The binder covers a patch of strands on a lactococcin 972 family bacteriocin from Micrococcales, where serines and a glutamine lie beside a turn carrying a tryptophan. It is an antibody Fv, with its light chain over the polar strands and its heavy chain around the turn.

Target: MNIRRTVAGVILALSLASSGGAAAMAASIVPAEGGVWNYGVSAGVHLYSDYFNQNKCHGTSTQNDWGSSSSPNVAANSWANNSQPTTKFQNNRAYYRVC

Starting Fv: VH: QVQLVQSGAEVKKPGASVKVSCKASGYTFGDHYLNWMRQAPGQGLEWMGWIHPYLGETKYADKFQGRVTFTLDTSISTAYMELSRLRSDDTAVYYCARHNLKEYAFDYWGQGTLVTVSS VL: DVVMTQSPLSLPVTLGQPASISCRSSQSLDFYDDGSFLHWYLQKPGQSPQLLIYKASNRFSGVPDRFSGSGSGTDFTLKISRVEAEDVGVYYCMQTIQEPYTFGQGTKLEIK

Predicted complex (target, then binder):
Amino acid sequence: MNIRRTVAGVILALSLASSGGAAAMAASIVPAEGGVWNYGVSAGVHLYSDYFNQNKCHGTSTQNDWGSSSSPNVAANSWANNSQPTTKFQNNRAYYRVC
Amino acid sequence: QVQLVQSGAEVKKPGASVKVSCKASGYTFGDHYLNWMRQAPGQGLEWMGWIHPYLGETKYADKFQGRVTFTLDTSISTAYMELSRLRSDDTAVYYCARHNLKEYAFDYWGQGTLVTVSS
Amino acid sequence: DVVMTQSPLSLPVTLGQPASISCRSSQSLDFYDDGSFLHWYLQKPGQSPQLLIYKASNRFSGVPDRFSGSGSGTDFTLKISRVEAEDVGVYYCMQTIQEPYTFGQGTKLEIK
């Protein structure tokens, strides 16, 4: 086995809306695979997903009613950044992956 | 029925610009990205970028950045592609295509516009 | 950029016989839990490309069932179970997993 890949996806549910406002729809978490994963909807017009991992090659993606968008895979100790247009707060998905 | 109708063939000199139109009908113009591709004679297809017809946001492939501009006239459901500083290797058929929301493919294409760049 | 490699580039076929076209990508085209973002197009002589198969295996509306797609990851196949005269043209695979979107070189199918 020459390549190991771990692929994980999270369906974004905007559970933070009850605490109040567009900024509450941004999240920053530490995934099980490590690092920092930031995702959300900015200014009501962009769906973003950014992922940093110190130890592993990694990437990030988004998907909504307009389509999908992916970062390339990047080396450890770099940010993978990705955004795409969106027209609403619902039906947005963000994903992270390690390679 | 979805239709994309492009403007007619163009002959240009090196250094000039060309503007190709793509008129959409049969669907809500603001609901789908439009993509632009080109195909040199006897060659394969090359993606040039997309425009978001609701937000007006554009993405250009790096090769065309700085030479290509996508615009819209939403009142007539029409997209435009302008390519500047033309060279002989820009001779190609230029296509617009609709991005499908669920299939993530280009489901309907314009008929193509031949642009010939010659001295 | 994601490189798309088709084989064969030229495919002469006898009417009524099966045909098979391979497409390989330089990286996985799998999109998490939503399949593979690999699509097949036919460009008939003098026409624009038309969508045949989207997301590796789904036939687009109006496409005859003699066309089928399969594969995942980096290896994909388009099959025509029984070639007809109207199937002549150049077949392209295309990926939409990552910008820039890229096409294979094309496979020219001809009746011999």
């Amino acid at each position: 086995m020459n390549i190991r890949r771990t692929v994980a996806g999270v369906i974004l549910a905007l559970s933070l809306a009850s605490s109040g406002g567009a900024a509450a729809m941004a999240a920053s978490i530490v995934p099980a695979e490590g690092g920092v994963w930031n995702y959300g909807v900015s200014a009501g017009v962009h769906l973003y997903s950014d992922y940093f991992n110190q130890n592993k090659c990694h990437g990030t993606s988004t998907q909504n009613d307009w389509g999908s968008s992916s970062s390339p895979n990047v080396a450890a100790n770099s940010w993978a950044n990705n955004s795409q247009p969106t027209t609403k707060f619902q039906n947005n998905r963000a994903y992270y992956r390690v390679c | 029925q979805v239709q994309l109708v492009q403007s007619g063939a163009e002959v240009k000199k090196p250094g000039a610009s060309v503007k190709v139109s793509c008129k959409a009908s049969g669907y809500t113009f603001g609901d789908h990205y439009l993509n632009w591709m080109r195909q040199a004679p006897g060659q394969g297809l090359e993606w040039m970028g997309w425009i978001h017809p609701y937000l007006g946001e554009t993405k250009y492939a790096d090769k065309f950045q700085g030479r290509v501009t996508f615009t819209l006239d939403t009142s007539i459901s029409t997209a435009y592609m302008e390519l500047s500083r033309l060279r002989s290797d820009d001779t190609a058929v230029y296509y617009c295509a609709r991005h499908n929301l669920k299939e993530y493919a280009f489901d309907y294409w314009g008929q193509g516009t031949l642009v010939t760049v010659s001295s | 950029d994601v490189v798309m490699t088709q084989s064969p580039l030229s495919l002469p076929v006898t009417l009524g016989q099966p045909a098979s076209i391979s497409c390989r990508s330089s990286q996985s085209l799998d999109f998490y839990d939503d399949g593979s973002f690999l699509h097949w197009y036919l460009q008939k002589p003098g026409q624009s490309p038309q969508l045949l198969i989207y997301k590796a295996s789904n036939r687009f509306s109006g496409v005859p069932d003699r066309f089928s797609g399969s594969g995942s990851g980096t290896d994909f196949t388009l099959k025509i179970s029984r070639v007809e005269a109207e199937d002549v043209g150049v077949y392209y695979c295309m990926q939409t997993i990552q910008e820039p979107y890229t096409f294979g070189q094309g496979t020219k199918l001809e009746i011999k």

All structures and outcomes here come from computation, not experiment. Binder residues carry H: or L: for the heavy or light chain, target residues have no prefix, and numbering is sequential along each chain. Each mutant is made from the working design, the best so far, and compared with it.

We begin with H:Tyr33→Phe and H:Tyr54→Gln. The first tyrosine rests against Trp66 and Pro85, the second against Thr87. Judged against the starting design, the pair confers diminished predicted binding. The mutant cannot be placed reliably, so whether the lost hydroxyl or the lost ring matters more is unclear.

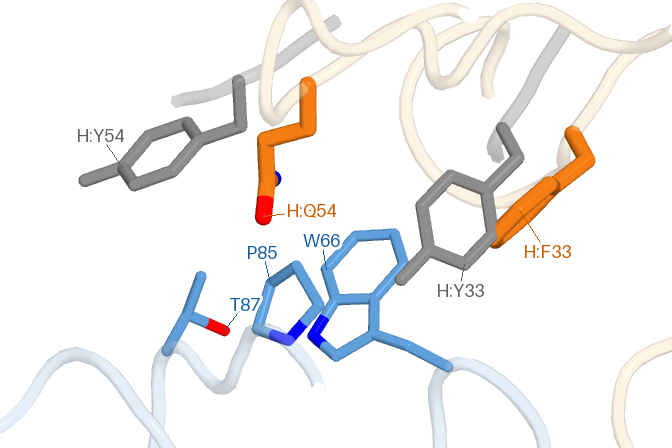
H:Tyr33→Phe and H:Tyr54→Gln beside Trp66, Pro85 and Thr87, with old side chains gray, new ones orange and target residues blue. Only one of the repeated predictions is pictured each time, with dashes for its possible hydrogen bonds; the text counts only contacts that most of the models share.

Next come H:His32→Tyr, H:Tyr104→Trp and L:Phe31→Pro. The histidine grazes Trp66, the tyrosine hydrogen-bonds to Gln63, and the phenylalanine covers Ser61, Gln63, Ser68 and Tyr95. With these engineered in, the target is expected to find the binder a far looser partner. No dependable pose emerges; proline may both strip that cover and distort CDR-L1.

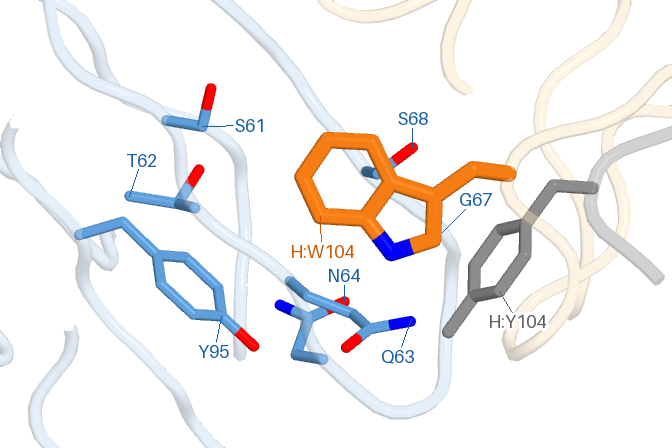
H:Tyr104→Trp with Gln63, Asn64 and Gly67.

H:Tyr33→Leu, H:Tyr54→Ile and H:Leu55→Phe alter the tyrosines on Trp66, Pro85 and Thr87 and a leucine that skims Val45, Pro85 and Thr86. This mutant's modelled affinity is much lower. Its placement is uncertain, but branched side chains may substitute poorly for flat rings here.

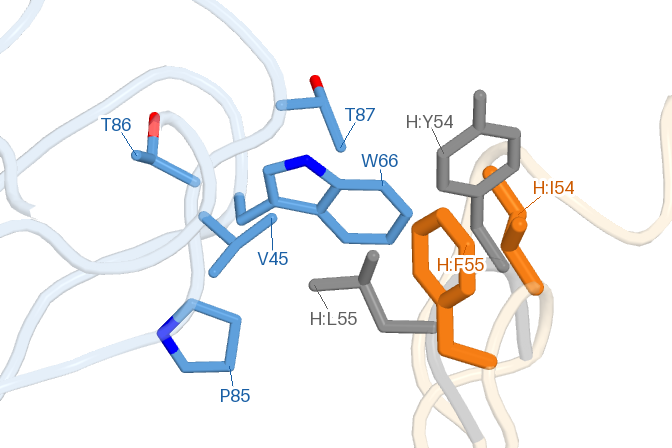
H:Leu55→Phe and H:Tyr54→Ile overlaid on the earlier pose, near Trp66, Pro85 and Thr87.

H:Tyr33→Ile, H:Leu55→Thr and L:Phe31→Pro change the ring on Trp66, the leucine near Pro85 and the ring across the strands. Together they confer greatly diminished binding in the prediction. There is no trustworthy structure, though losing aromatic packing on both chains is a plausible cause.

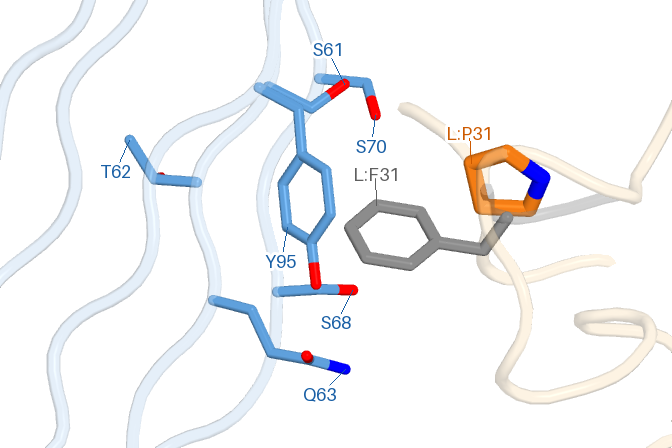
L:Phe31→Pro overlaid on the earlier pose, near Ser61, Gln63, Ser68 and Tyr95.

In CDR-H3, H:Leu101→Lys replaces a leucine lying on Asp65 and Trp66, and H:Tyr104→His a tyrosine contacting Gln63 and Gly67. The target is predicted to find this a tighter partner, and both edits are carried forward. Lysine keeps the leucine's contacts, while histidine keeps Gly67 but gives up the Gln63 hydrogen bond. A positive charge beside Asp65 may help, though neither edit is tested alone.

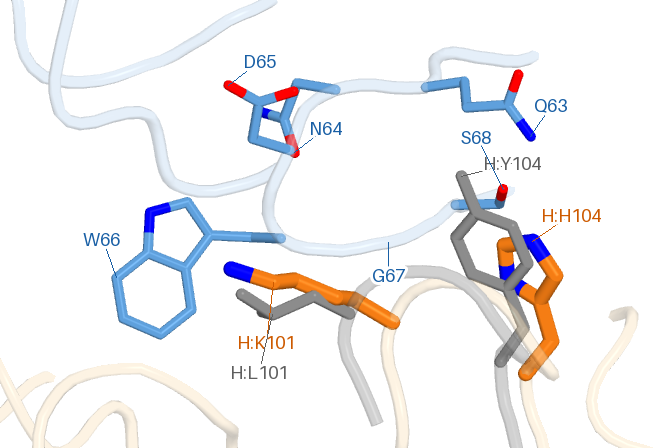
H:Tyr104→His and H:Leu101→Lys with Gln63, Asp65, Trp66 and Gly67.

H:Pro53→Ile, L:Phe31→Asn and L:Gln98→His affect contacts with Trp66, the strands around Ser61, and Pro72, respectively. Computed affinity is far lower than the working design's. No clear pose results, and the missing L:Phe31 ring is again a suspect.

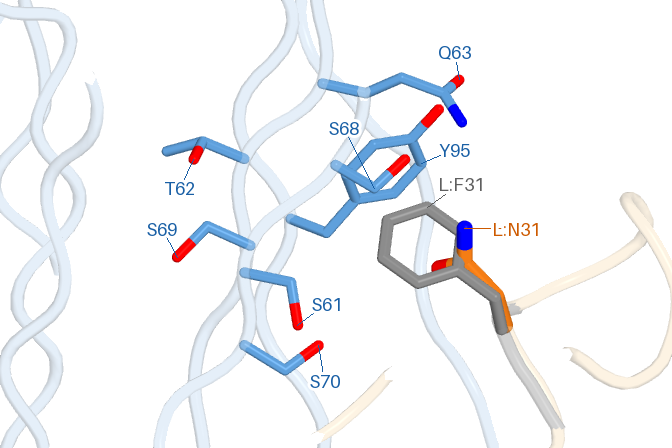
L:Phe31→Asn overlaid on the earlier pose, near Ser61, Gln63 and Tyr95.

H:Trp50→Pro and L:Tyr32→His replace a tryptophan on Pro85 and a tyrosine that lies against Tyr95 and hydrogen-bonds to Ser61 and Arg97. They confer sharply diminished predicted binding. The complex is poorly defined; proline could disrupt the antibody's own strand, and histidine may not reach the tyrosine's partners.

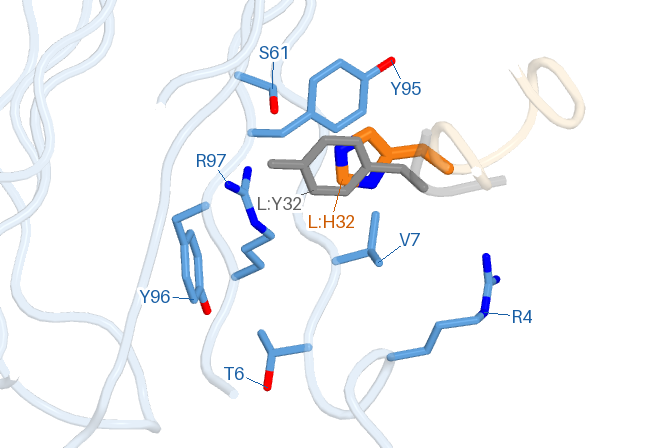
L:Tyr32→His with Ser61, Tyr95 and Arg97.

L:Tyr32→Asp changes the same tyrosine, alongside L:Asp30→Leu at a position without consistent target contact. The target is expected to find this a much looser partner. The geometry is unresolved, but aspartate is probably too short to bridge Ser61 and Arg97, however well its charge suits arginine.

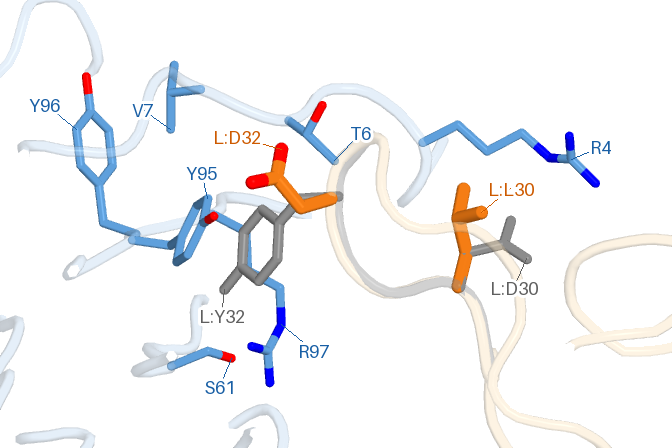
L:Tyr32→Asp and L:Asp30→Leu overlaid on the earlier pose, near Ser61, Tyr95 and Arg97.

H:Tyr54→Met and H:Leu55→Gln change neighbours that both now touch Thr87, the tyrosine also meeting Trp66. Predicted affinity seems about the same, so the working design stands. Methionine makes only glancing contact, while glutamine meets Pro85 and Thr87 and hydrogen-bonds to the backbone of Val45 and Thr86. Gain and loss may cancel.

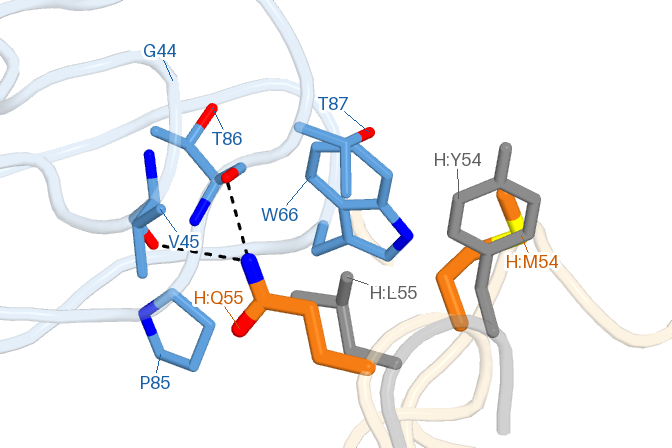
H:Leu55→Gln and H:Tyr54→Met with Val45, Trp66, Thr86 and Thr87.

H:Gly30→Thr, H:His104→Tyr and L:Phe37→Leu involve a glycine at the fringe of Trp66, the histidine on Gly67 and a phenylalanine on Ser68. Judged against the working design, they confer improved predicted binding, and all are kept. Tyrosine restores the Gln63 hydrogen bond, threonine stays marginal, leucine only brushes Ser68, and H:Lys101 slips off Trp66. The restored bond may outweigh the lost packing, which would suggest that lysine drove the earlier gain.

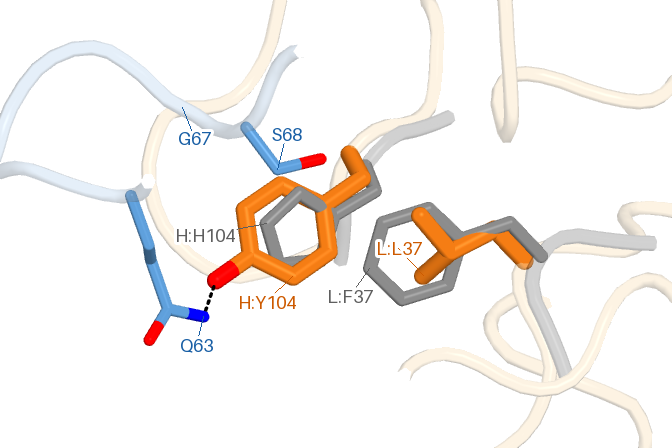
H:His104→Tyr and L:Phe37→Leu with Gln63, Gly67 and Ser68.

H:His52→Trp, H:Leu55→Phe and L:Tyr32→Trp enlarge a histidine on Trp66 and Pro85, the leucine on Pro85 and the tyrosine bridging Ser61 and Arg97. The target is expected to find this a far looser partner. No reliable pose is available, but tryptophan lacks the tyrosine's hydroxyl, and the added bulk may crowd the interface.

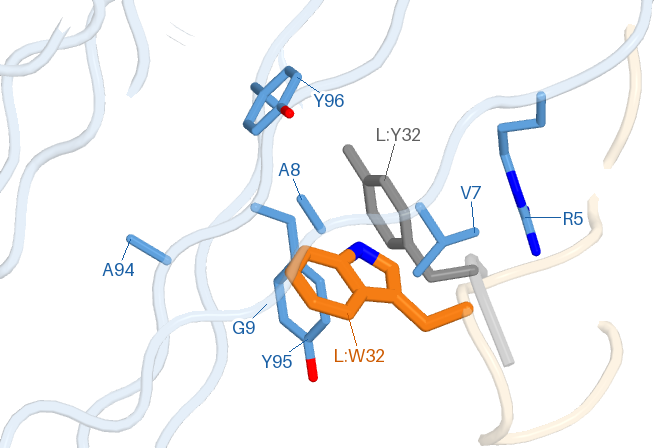
L:Tyr32→Trp overlaid on the earlier pose, near Arg5, Val7 and Tyr95.

H:His99→Tyr replaces a residue with no lasting target contact, and L:Thr96→Asn one that just reaches Ser68. Modelled affinity is higher, and this becomes the working design. The new tyrosine takes over Gly67 from H:Tyr104, while asparagine makes no regular contact. H:Lys101 regains Trp66 and hydrogen-bonds to the Asn64 backbone. Gly67 leaves the backbone accessible to a ring, which may explain the gain, although the light-chain edit could contribute indirectly.

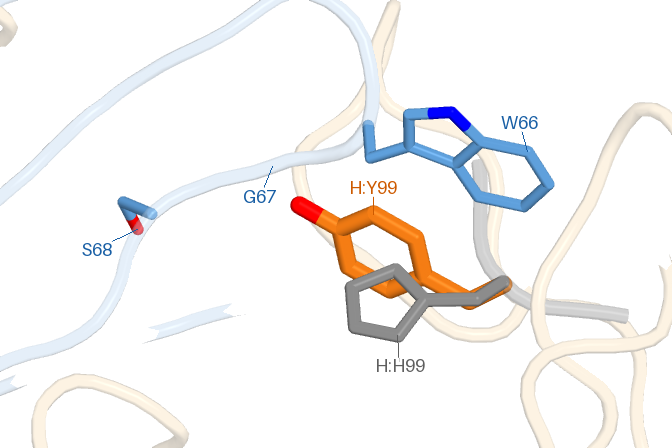
H:His99→Tyr with Trp66, Gly67 and Ser68.

H:His52→Phe changes the histidine on Trp66 and Pro85, and L:Asp33→Glu an aspartate now salt-bridged to Arg5. They confer essentially no change in predicted binding and are not kept. Phenylalanine adds Thr87, and glutamate pairs with Arg4 and Arg93 instead. H:Lys101 gains contacts while neighbours in CDR-H2 lose some, so the exchanges probably balance.

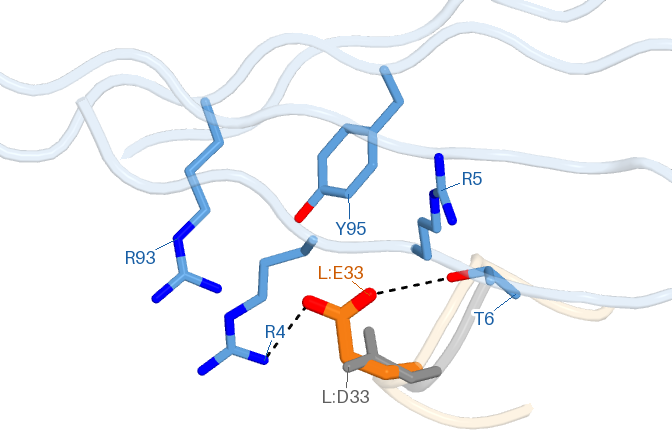
L:Asp33→Glu with Arg4, Arg5 and Arg93.

H:Glu57→Asp, L:Asp33→Ile and L:Ile97→Phe replace a glutamate hydrogen-bonded to His46, the aspartate on Arg5 and an isoleucine whose backbone bonds to Ser70. The target is predicted to find this a looser partner. Phenylalanine keeps the backbone bond and leans on Ser70 and Arg97, but H:Asp57 leaves His46 for Pro85, and L:Ile33 trades the salt bridge for contact with Ile11. The polar losses seem to outweigh the new packing.

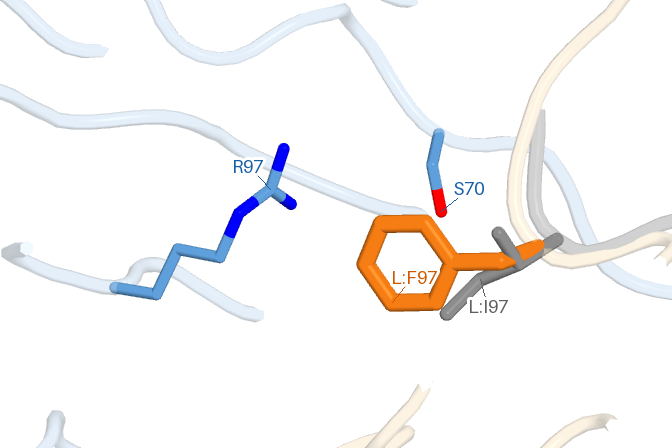
L:Ile97→Phe with Ser70 and Arg97.

H:Leu55→Thr changes the leucine on Pro85 and Thr87, and L:Tyr32→Arg the bridging tyrosine, which now also touches Ile3 and Arg5. Computed affinity is much lower. The pose is uncertain, but a positive charge near Arg5 and Arg97 is likely to be repelled.

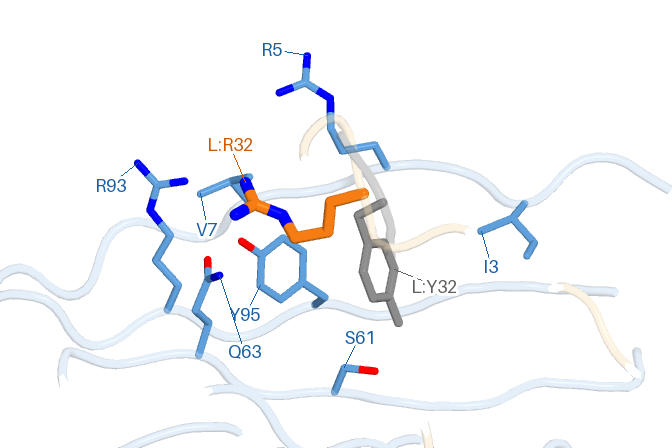
L:Tyr32→Arg overlaid on the earlier pose, near Ile3, Arg5, Ser61 and Tyr95.

H:Tyr33→Arg and H:Glu57→Asp alter the ring on Trp66 and the glutamate on His46. They confer greatly diminished predicted binding. Arginine stays on Trp66 and hydrogen-bonds to Gln84, but the shorter acid again misses His46. H:Pro53 and H:Lys101 leave Trp66 and the Asn64 bond goes, suggesting a disturbed fit around the turn.

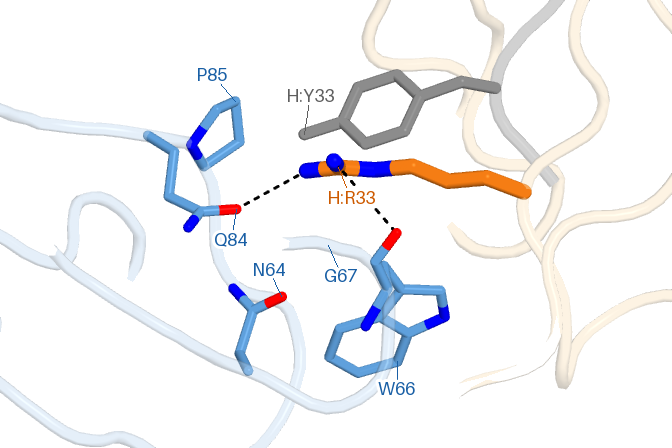
H:Tyr33→Arg with Trp66, Gln84 and Pro85.

L:Asp33→Arg and L:Asp34→Glu replace the aspartates bonded to Arg5 and Gln63, respectively. The target is expected to find this a far looser partner. The mutant has no settled placement, though reversing the charge opposite Arg5 is a plausible reason.

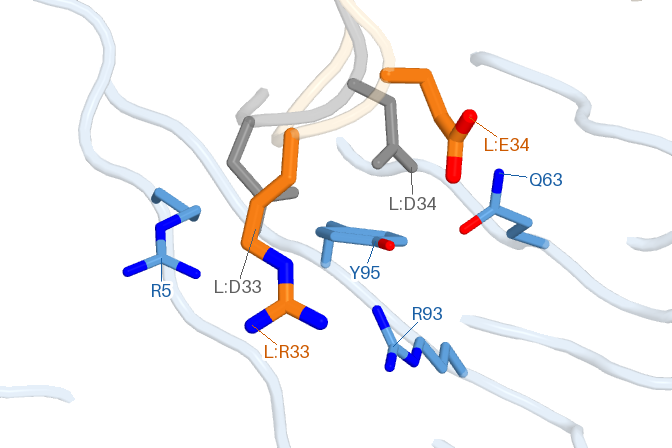
L:Asp33→Arg and L:Asp34→Glu overlaid on the earlier pose, near Arg5, Gln63 and Arg93.

H:Thr30→Trp and H:His32→Val change residues at the edge of Trp66, and H:Lys101→Ser the lysine spanning Asn64, Asp65 and Trp66. Predicted affinity is far lower. Tryptophan and valine stay peripheral, while serine hydrogen-bonds to Asp65 but reaches neither Asn64 nor Trp66. Despite new bonds to Trp66 elsewhere, H:Pro53 and H:Tyr54 come off it and H:Tyr104 loses its Gln63 bond, so the lysine's length may help organize this region.

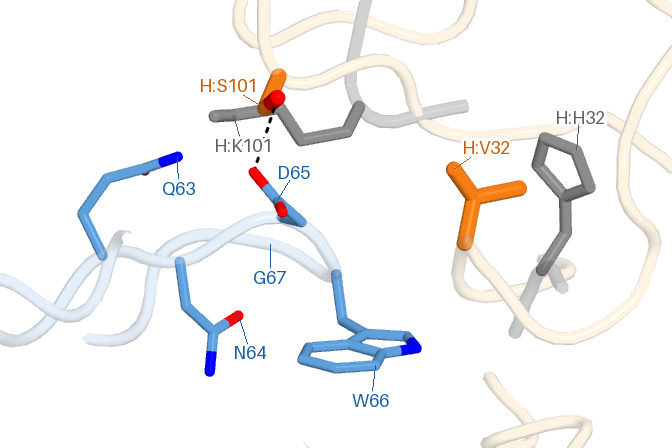
H:Lys101→Ser and H:His32→Val with Asn64, Asp65 and Trp66.

The best design in the series carries H:Gly30→Thr, H:His99→Tyr, H:Leu101→Lys, L:Phe37→Leu and L:Thr96→Asn. It has a confidently modelled interface and is predicted to bind far better than the start.

Final Fv: VH: QVQLVQSGAEVKKPGASVKVSCKASGYTFTDHYLNWMRQAPGQGLEWMGWIHPYLGETKYADKFQGRVTFTLDTSISTAYMELSRLRSDDTAVYYCARYNKKEYAFDYWGQGTLVTVSS VL: DVVMTQSPLSLPVTLGQPASISCRSSQSLDFYDDGSLLHWYLQKPGQSPQLLIYKASNRFSGVPDRFSGSGSGTDFTLKISRVEAEDVGVYYCMQNIQEPYTFGQGTKLEIK

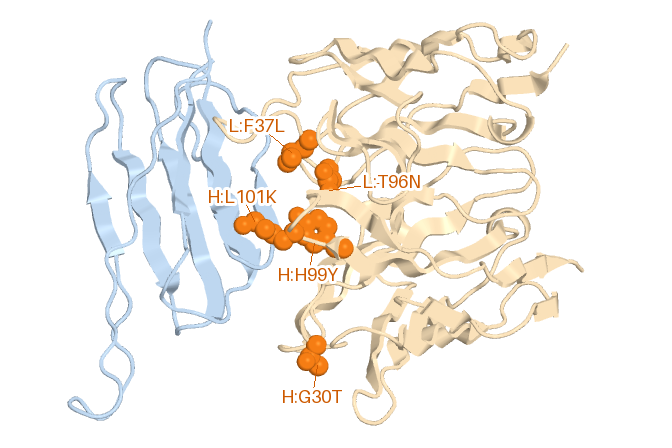
The final complex, with the target pale blue, the binder pale orange and side chains that differ from the start as orange spheres.

The predictions favor rings around Trp66, Gly67 and Pro85: H:Tyr33, H:Trp50, H:Tyr99, and histidine or phenylalanine at H:52. They also favor polar side chains with enough reach, namely H:Lys101 along the Asp65 turn, H:Tyr104 to Gln63 and H:Glu57 to His46. Over the strands they prefer L:Phe31 as a flat cover, L:Tyr32 bridging Ser61 and Arg97, L:Asp34 on Gln63, and an acid at L:33 facing the target's arginines. H:54 and H:55 allow some latitude, accepting methionine and glutamine together. Since every edit came with others, these preferences are inferred, but the predictions argue against replacing H:Tyr33, L:Phe31 or L:Tyr32, shortening H:Glu57 or H:Lys101, introducing proline at aromatic contacts, or putting positive charge at L:32 or L:33.